The target is a DUF3943 domain-containing protein from Bacteroidales.

Target sequence: MSTRQSVLLALILFPALPVNAQYFRDPNHLVHHSEKSFGNKLIRGSAYSLGYNAVIMTTLILSPESISQWDRKEVFKGAAMKEQYLLTFTTPPVKDHDLFLVNYVGHPYQGSFYYNAVRSQGAPIWQSSVFTLIHSLLWEYVWEGGLEQPSIQDLIVTPLGGIIVGELTHRAALAMGRNGFKWYEIILTCILNPAFAINNGFRRPVCAGN

Starting minibinder sequence: SEVEAYAPLRISLFAQMMSALARLASTAERAGGGNEELDEQLNEIFKELLVLVTKFIIAAFMLFLAKEKEDKEDEDDN

Co-folded model of the target and the binder:
Amino acid sequence: MSTRQSVLLALILFPALPVNAQYFRDPNHLVHHSEKSFGNKLIRGSAYSLGYNAVIMTTLILSPESISQWDRKEVFKGAAMKEQYLLTFTTPPVKDHDLFLVNYVGHPYQGSFYYNAVRSQGAPIWQSSVFTLIHSLLWEYVWEGGLEQPSIQDLIVTPLGGIIVGELTHRAALAMGRNGFKWYEIILTCILNPAFAINNGFRRPVCAGN
Amino acid sequence: SEVEAYAPLRISLFAQMMSALARLASTAERAGGGNEELDEQLNEIFKELLVLVTKFIIAAFMLFLAKEKEDKEDEDDN
Repeated sequence: MSTRQSVLLALILFPALPVNAQYFRDPNHLVHHSEKSFGNKLIRGSAYSLGYNAVIMTTLILSPESISQWDRKEVFKGAAMKEQYLLTFTTPPVKDHDLFLVNYVGHPYQGSFYYNAVRSQGAPIWQSSVFTLIHSLLWEYVWEGGLEQPSIQDLIVTPLGGIIVGELTHRAALAMGRNGFKWYEIILTCILNPAFAINNGFRRPVCAGN
Repeated sequence: SEVEAYAPLRISLFAQMMSALARLASTAERAGGGNEELDEQLNEIFKELLVLVTKFIIAAFMLFLAKEKEDKEDEDDN
């Protein structure tokens, strides 16, 4: 079976995999928002994620070009952006030229915000993971799509790293607040899991099975 | 080439994802008042998006690998 045939078969067969909701009890499922519909949680999570993207984009625009890797005089011209969007959607992604710290710290942290935008509202891991994949892809192809070619590393590292880091920081926030947040735990939660702080503040978390 | 074969698939998958996202946003807006049927529709759209995003990433990765193979073969021919 050729590589092309294997890829096509995998794409066709993927819907047959069990993607059902998690049927087992999740001891890290936060119940503070249980009265809100999934639709309400998605709207809130998306608003915070889009706002977060605007903050990141503004920060990159104001940062030194050695960090952003953009020639600011050229990349924001309308014709240049149109041409880059065309390249983004018609040519393969490239190897990332960004700094190691941006790729392996910044992007997983960014992805962890998407994850916790809904996870910290009580979404199950699978919904939080899908939400992370969606916003990570939108960042690469829509937010940055007119500025630079998507990176193959970022298509993998941001969503997968973000999911892993996001669940760790979710559980860290739960652990820190178990008996009430101390002042240093408030600071740590704001740094490590700002989405949790936005969604819950610093009241004691209550999880299913507590 | 394999690059040319995968590019139309990727564009089609992205269009399907945008369509699914539009349906998700519309359904989420209607579900703002708490409706179990609409929440279940949101979950089904979410499952559809998981499949589409996964296929898109796999296709993008295969395009990347195909381009690397072509560049290496051109280099070796020189």

All structures and binding effects here are model predictions, not experimental findings.

## Variant 1: F46S

Phe46, in the binder's second helix, lies against target Phe38, Leu42, Trp126, Gln127, Val130, Phe131 and Ile134. Engineered into the starting sequence, which is the initial working design, F46S is predicted to loosen binding greatly. The variant has no reliable placement on the target. A small, polar serine probably leaves this mostly hydrophobic patch uncovered. Phe46 stays.

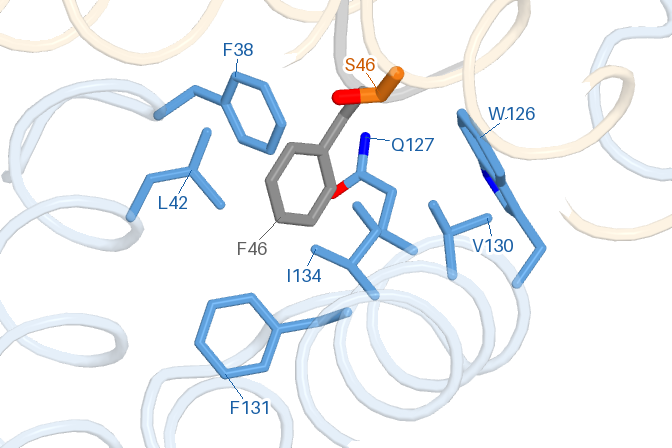
F46S among target Phe38, Leu42, Trp126 and Val130, with the old side chain gray, the new one orange and target residues blue. In every panel, a dashed line is a polar contact in that particular model; only those that persist from model to model count as bonds in the text.

## Variant 2: K47F

Binder Lys47, in helix 2, rests against target Trp126. The short version for K47F: likely worse binding. The new phenylalanine only grazes Trp126. Lysine's flexible chain may lie along the indole in a way that a rigid ring cannot. The mutation is dropped.

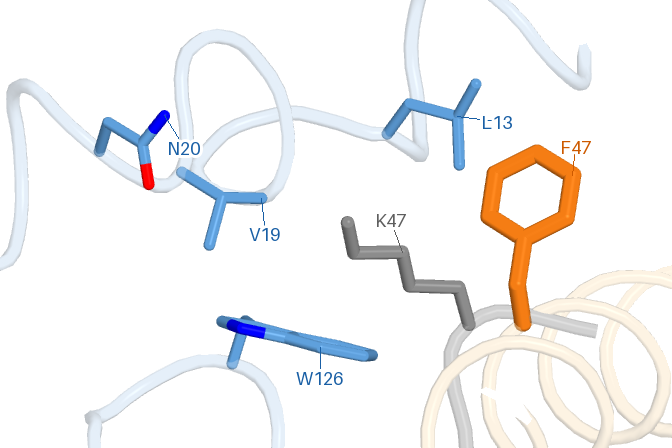
K47F with target Leu13, Val19, Asn20 and Trp126.

## Variant 3: L50I/L63R

In binder helix 2, Leu50 contacts target Phe14 and Val130, and Leu63 contacts target Pro92. Relative to the working design, L50I/L63R is predicted to be highly detrimental to binding. No dependable complex emerges. A β-branched isoleucine could fit the helix poorly, or a long, charged arginine could be unwelcome beside the proline, but the effects cannot be separated. Neither is kept.

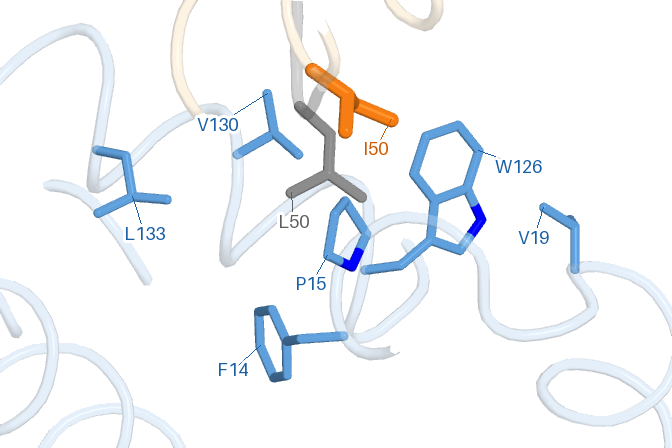
L50I with target Phe14, Trp126, Val130 and Leu133.

## Variant 4: N43E/A60I

Binder Asn43 touches target Phe38 and hydrogen-bonds to Gln127. Farther along helix 2, Ala60 brushes target Pro93, Tyr141, Ile152 and Leu155. In predicted binding, N43E/A60I falls far short of the working design, and its bound arrangement is uncertain. Glutamate removes an amide hydrogen-bond donor and adds charge, while isoleucine may overfill the space around alanine. Either could be responsible, and both are dropped.

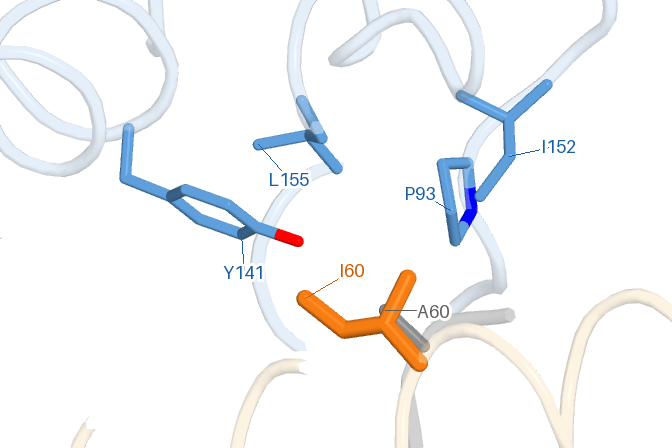
A60I with target Pro93, Tyr141, Ile152 and Leu155.

## Variant 5: D39L

Asp39, early in binder helix 2, sits against target Ser37 and Phe38 and hydrogen-bonds to the Phe38 backbone. When D39L is introduced into the working design, modelled binding is severely weakened. The binder no longer docks convincingly. Leucine's side chain cannot accept a hydrogen bond, so the loss of a polar anchor is a plausible cause. Asp39 stays.

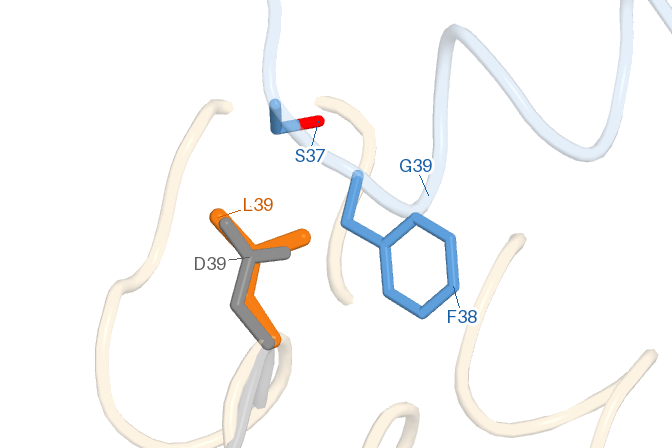
D39L, laid onto the earlier design's pose, with target Ser37, Phe38 and Gly39.

## Variant 6: I11L

Ile11, in binder helix 1, makes only glancing contact with target Phe89. The takeaway for I11L: predicted binding holds steady. Leucine meets Phe89 just as lightly, which suggests that this marginal contact does not distinguish between the two isomers. The working design keeps Ile11.

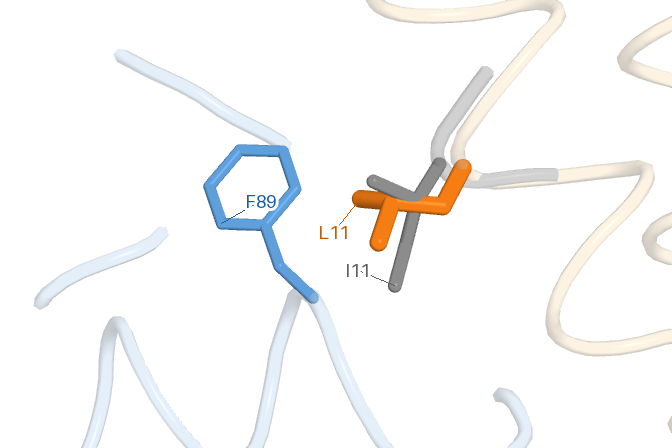
I11L beside target Phe89.

## Variant 7: D39M/K47Q

This pair replaces binder Asp39, which hydrogen-bonds to the backbone of target Phe38, and binder Lys47, which leans on target Trp126. Built into the working design, D39M/K47Q is expected to loosen binding sharply. No trustworthy bound structure results. Methionine, like leucine, lacks aspartate's carboxylate, which could account for the loss, although K47Q may contribute. Neither is carried forward.

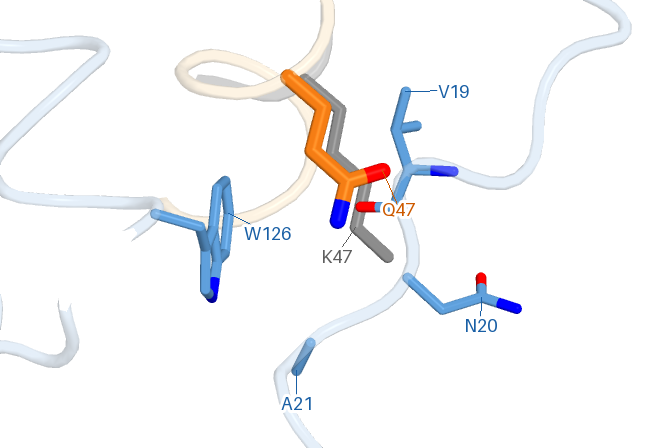
K47Q, laid onto the earlier design's pose, with target Val19, Asn20, Ala21 and Trp126.

## Variant 8: L49Y/T54N

In binder helix 2, Leu49 meets target Ile134, while Thr54 has no lasting target contact. In short, L49Y/T54N likely binds much worse. Its position on the target is unresolved. Tyrosine may be too bulky and polar for the leucine's site, and asparagine is a poor helix former, but neither is tested alone. The working design is unchanged.

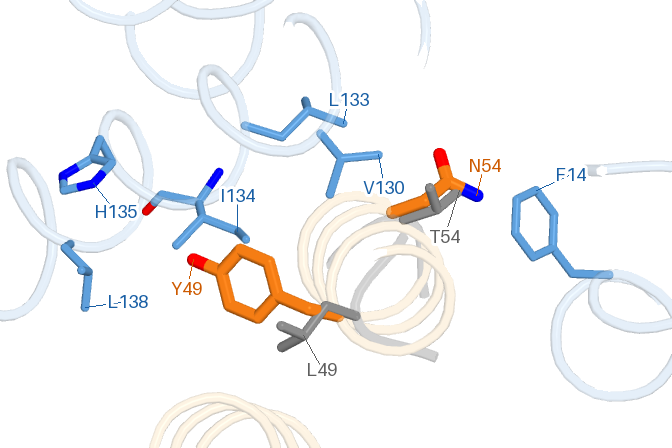
L49Y/T54N, laid onto the earlier design's pose, with target Phe14, Leu133, Ile134, His135 and Leu138.

## Variant 9: V53L/I58V

Val53, midway along binder helix 2, contacts target Leu133 and Leu137. Binder Ile58 has no consistent partner on the target. Relative to the working design, V53L/I58V is likely neutral for binding. Leu53 keeps valine's contacts and reaches target Ile134, but binder Leu49 loses its own contact there. The extra bulk seems to trade one interaction for another, and neither mutation is adopted.

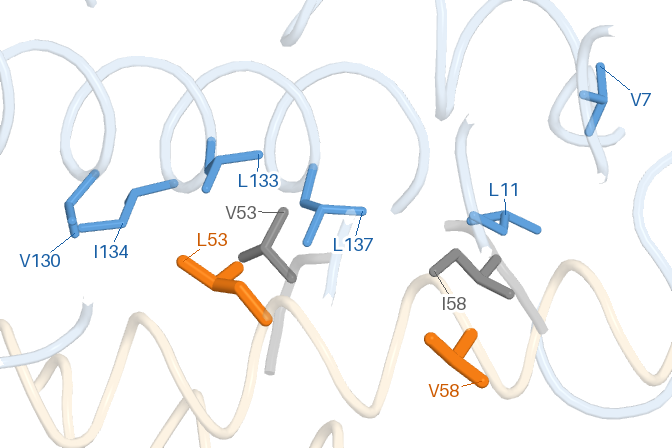
V53L/I58V with target Val7, Leu11, Leu133, Ile134 and Leu137.

## Variant 10: D39P

Proline replaces binder Asp39, the neighbour of target Ser37 and hydrogen-bond partner of the Phe38 backbone. In computed binding, D39P underperforms the working design by a wide margin. No well-defined complex forms. Proline can be tolerated near the start of a helix, but it shares with leucine and methionine the lack of a carboxylate, again pointing to the hydrogen bond. Asp39 is retained.

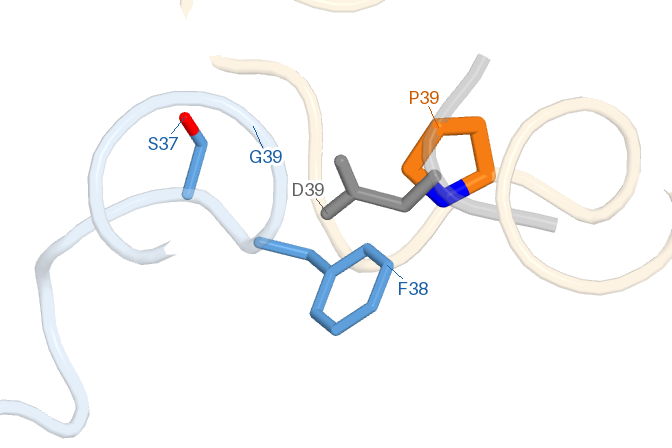
D39P with target Ser37, Phe38 and Gly39.

## Variant 11: V53A

Binder Val53, against target Leu133 and Leu137, becomes alanine. When V53A enters the working design, predicted binding improves. Ala53 touches only Leu133, and binder Ile57 takes up the contact with Leu137, while binder Phe46 loses target Ile134. Alanine favors helices more than valine does, and its small size may let helix 2 settle differently on the target. V53A is carried forward.

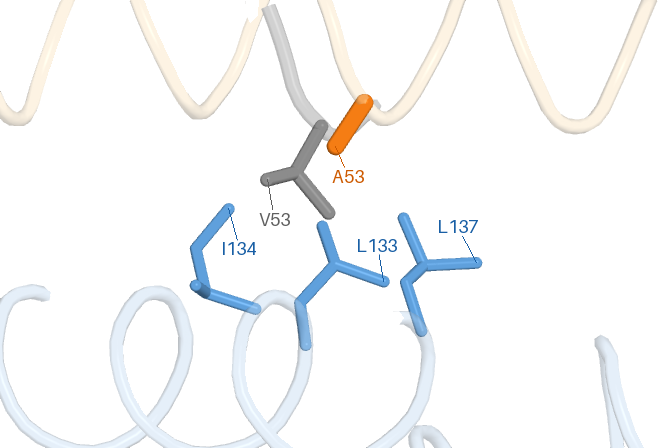
V53A with target Leu133, Ile134 and Leu137.

## Variant 12: F46M

Binder Phe46 now contacts target Phe38, Leu42, Trp126, Gln127, Val130 and Phe131. The takeaway for F46M: modelled binding improves. Methionine keeps Phe38, Trp126, Gln127 and Val130 but gives up the others, and binder Phe64 loses target Val94. The contacts alone do not explain the gain. A flexible hydrophobic chain may fit with less strain than the ring while covering surface that serine cannot. F46M joins the working design.

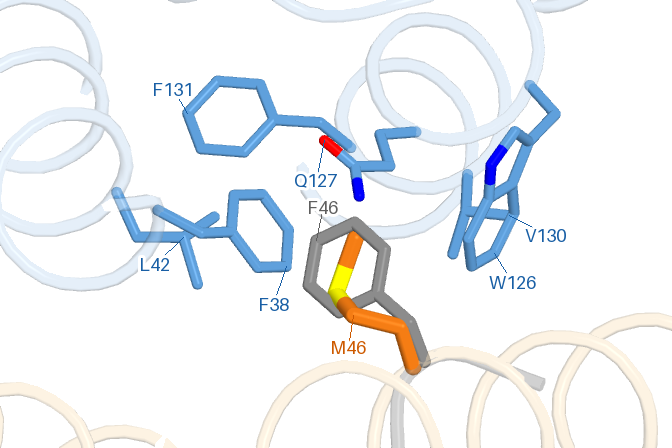
F46M with target Phe38, Leu42, Trp126, Gln127, Val130 and Phe131.

## Variant 13: G34S/L50A

Gly34, in the loop between the binder's helices, skims target Ser37, and binder Leu50 rests on target Val130. Engineered into the working design, G34S/L50A is predicted to preserve binding. Ser34 remains marginal, Ala50 still reaches Val130, and binder Lys47 gains contact with target Val19. A large side chain seems unnecessary at position 50, at least in this pairing. Neither mutation is kept.

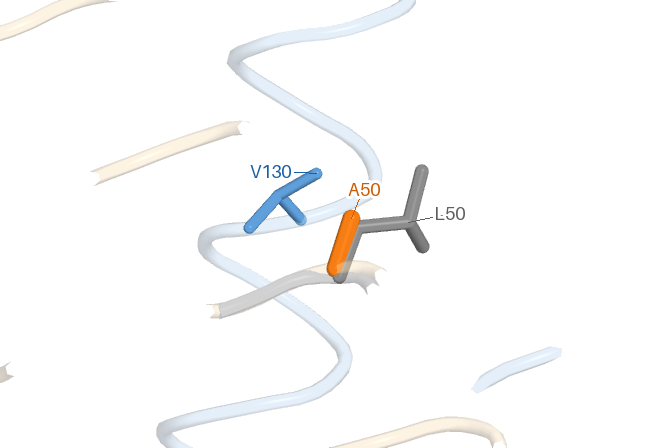
L50A beside target Val130, with the old binder laid onto the new pose.

## Variant 14: L42W

The binder's Leu42, in helix 2, lies against Phe38 and Leu42 of the target. The short version for L42W: likely far worse binding. Tryptophan keeps both contacts and adds target Gly39, while binder Ile58 and Phe64 pick up target Leu11 and Val94, respectively.

However, binder Ala31 and Gly32 lose their backbone hydrogen bonds to target Ser37 and Asn40, and binder Leu21 loses target Leu138. The large indole probably wedges the end of helix 1 away, at a cost the added packing does not repay. The mutation is dropped.

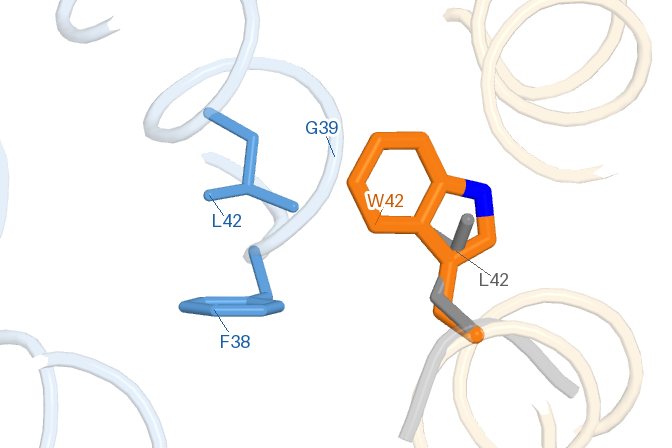
L42W with target Phe38, Gly39 and Leu42, with the old binder laid onto the new pose.

## Variant 15: G32R/L63N

Gly32, at the end of binder helix 1, makes a backbone hydrogen bond to target Asn40. Leu63, in helix 2, touches target Pro92. In predicted binding, G32R/L63N outperforms the working design.

Arg32 keeps the backbone bond and adds one to target Ser37. Its side chain hydrogen-bonds to Asn40 and lies along target Asn40 and Ile43. Asn63 still touches Pro92. Arginine's aliphatic stem and polar tip appear to suit this mixed surface, but no variant isolates either mutation, so the credit belongs to the pair. Both are carried forward.

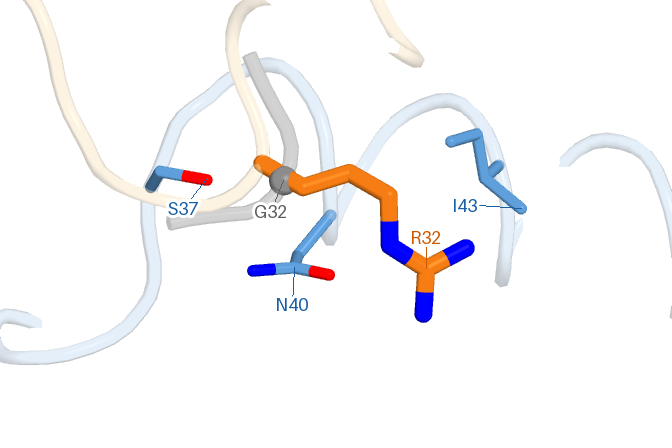
G32R with target Ser37, Asn40 and Ile43.

## Variant 16: M17I

Met17, in binder helix 1, contacts target Leu137. When M17I is introduced into the working design, computed binding is essentially unchanged. The shorter isoleucine only brushes target Ile134 and Leu137. The lighter contact may matter little because binder Phe56 and Ile57 also cover Leu137. Met17 stays.

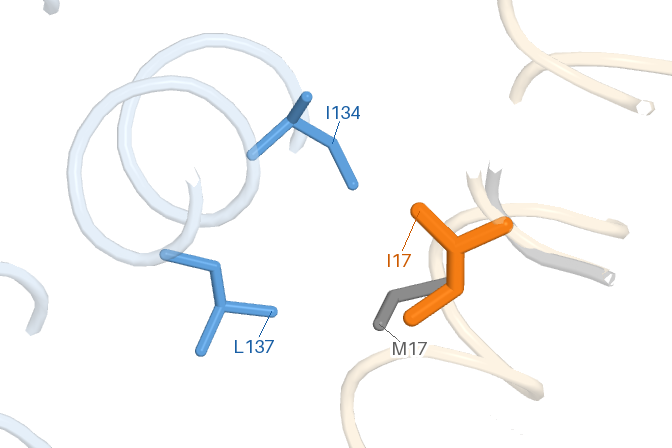
M17I with target Ile134 and Leu137.

## What the predictions favor

The best design overall is G32R/F46M/V53A/L63N. It is predicted to bind far better than the start, and its interface is modelled with confidence.

Final sequence: SEVEAYAPLRISLFAQMMSALARLASTAERARGGNEELDEQLNEIMKELLVLATKFIIAAFMNFLAKEKEDKEDEDDN

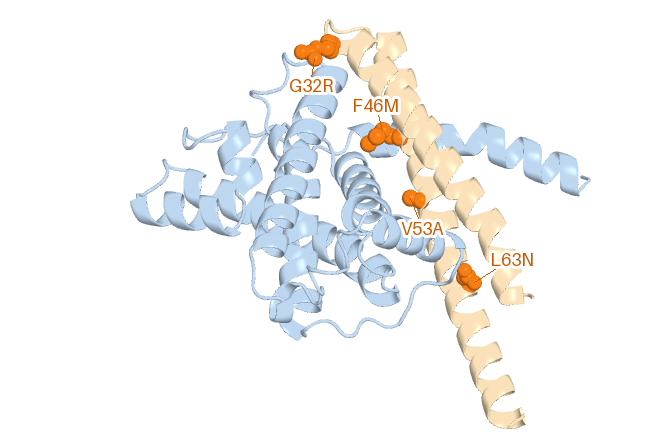
The whole final complex, with the target pale blue, the binder pale orange and the side chains that differ from the start as orange spheres.

The predictions favor a hydrophobic face spanning both binder helices. Met17, Met18, Leu21, Leu49, Phe56 and Ile57 together cover target Ile134, Leu137, Leu138 and Tyr141. Fit appears to matter more than bulk. Binder position 46 needs a substantial nonpolar side chain, with methionine ahead of phenylalanine, while position 53 does best with alanine. Positions 11 and 17 tolerate the conservative swaps tried.

Polar contacts flank this face. At one end, the predictions favor backbone hydrogen bonds from binder positions 31 and 32 to target Ser37 and Asn40, with Arg32 supported in combination with Asn63. Asp39 is preferred over every replacement tried, although it is not among the final model's steady contacts, so its role may go beyond the initial hydrogen bond. Nearby, binder Asn43 bonds to target Gln127, and binder Lys47 lies on Trp126. At the other end, binder Arg10 bonds to the target Thr91 backbone, Phe64 meets target Pro93, Lys95 and Ile152, and Glu68 forms a salt bridge with that lysine.

On the binder, the predictions disfavor serine at 46, nonpolar residues at 39, phenylalanine at 47 and tryptophan at 42. L50I/L63R, N43E/A60I and L49Y/T54N are also best avoided, though that evidence applies only to the pairs.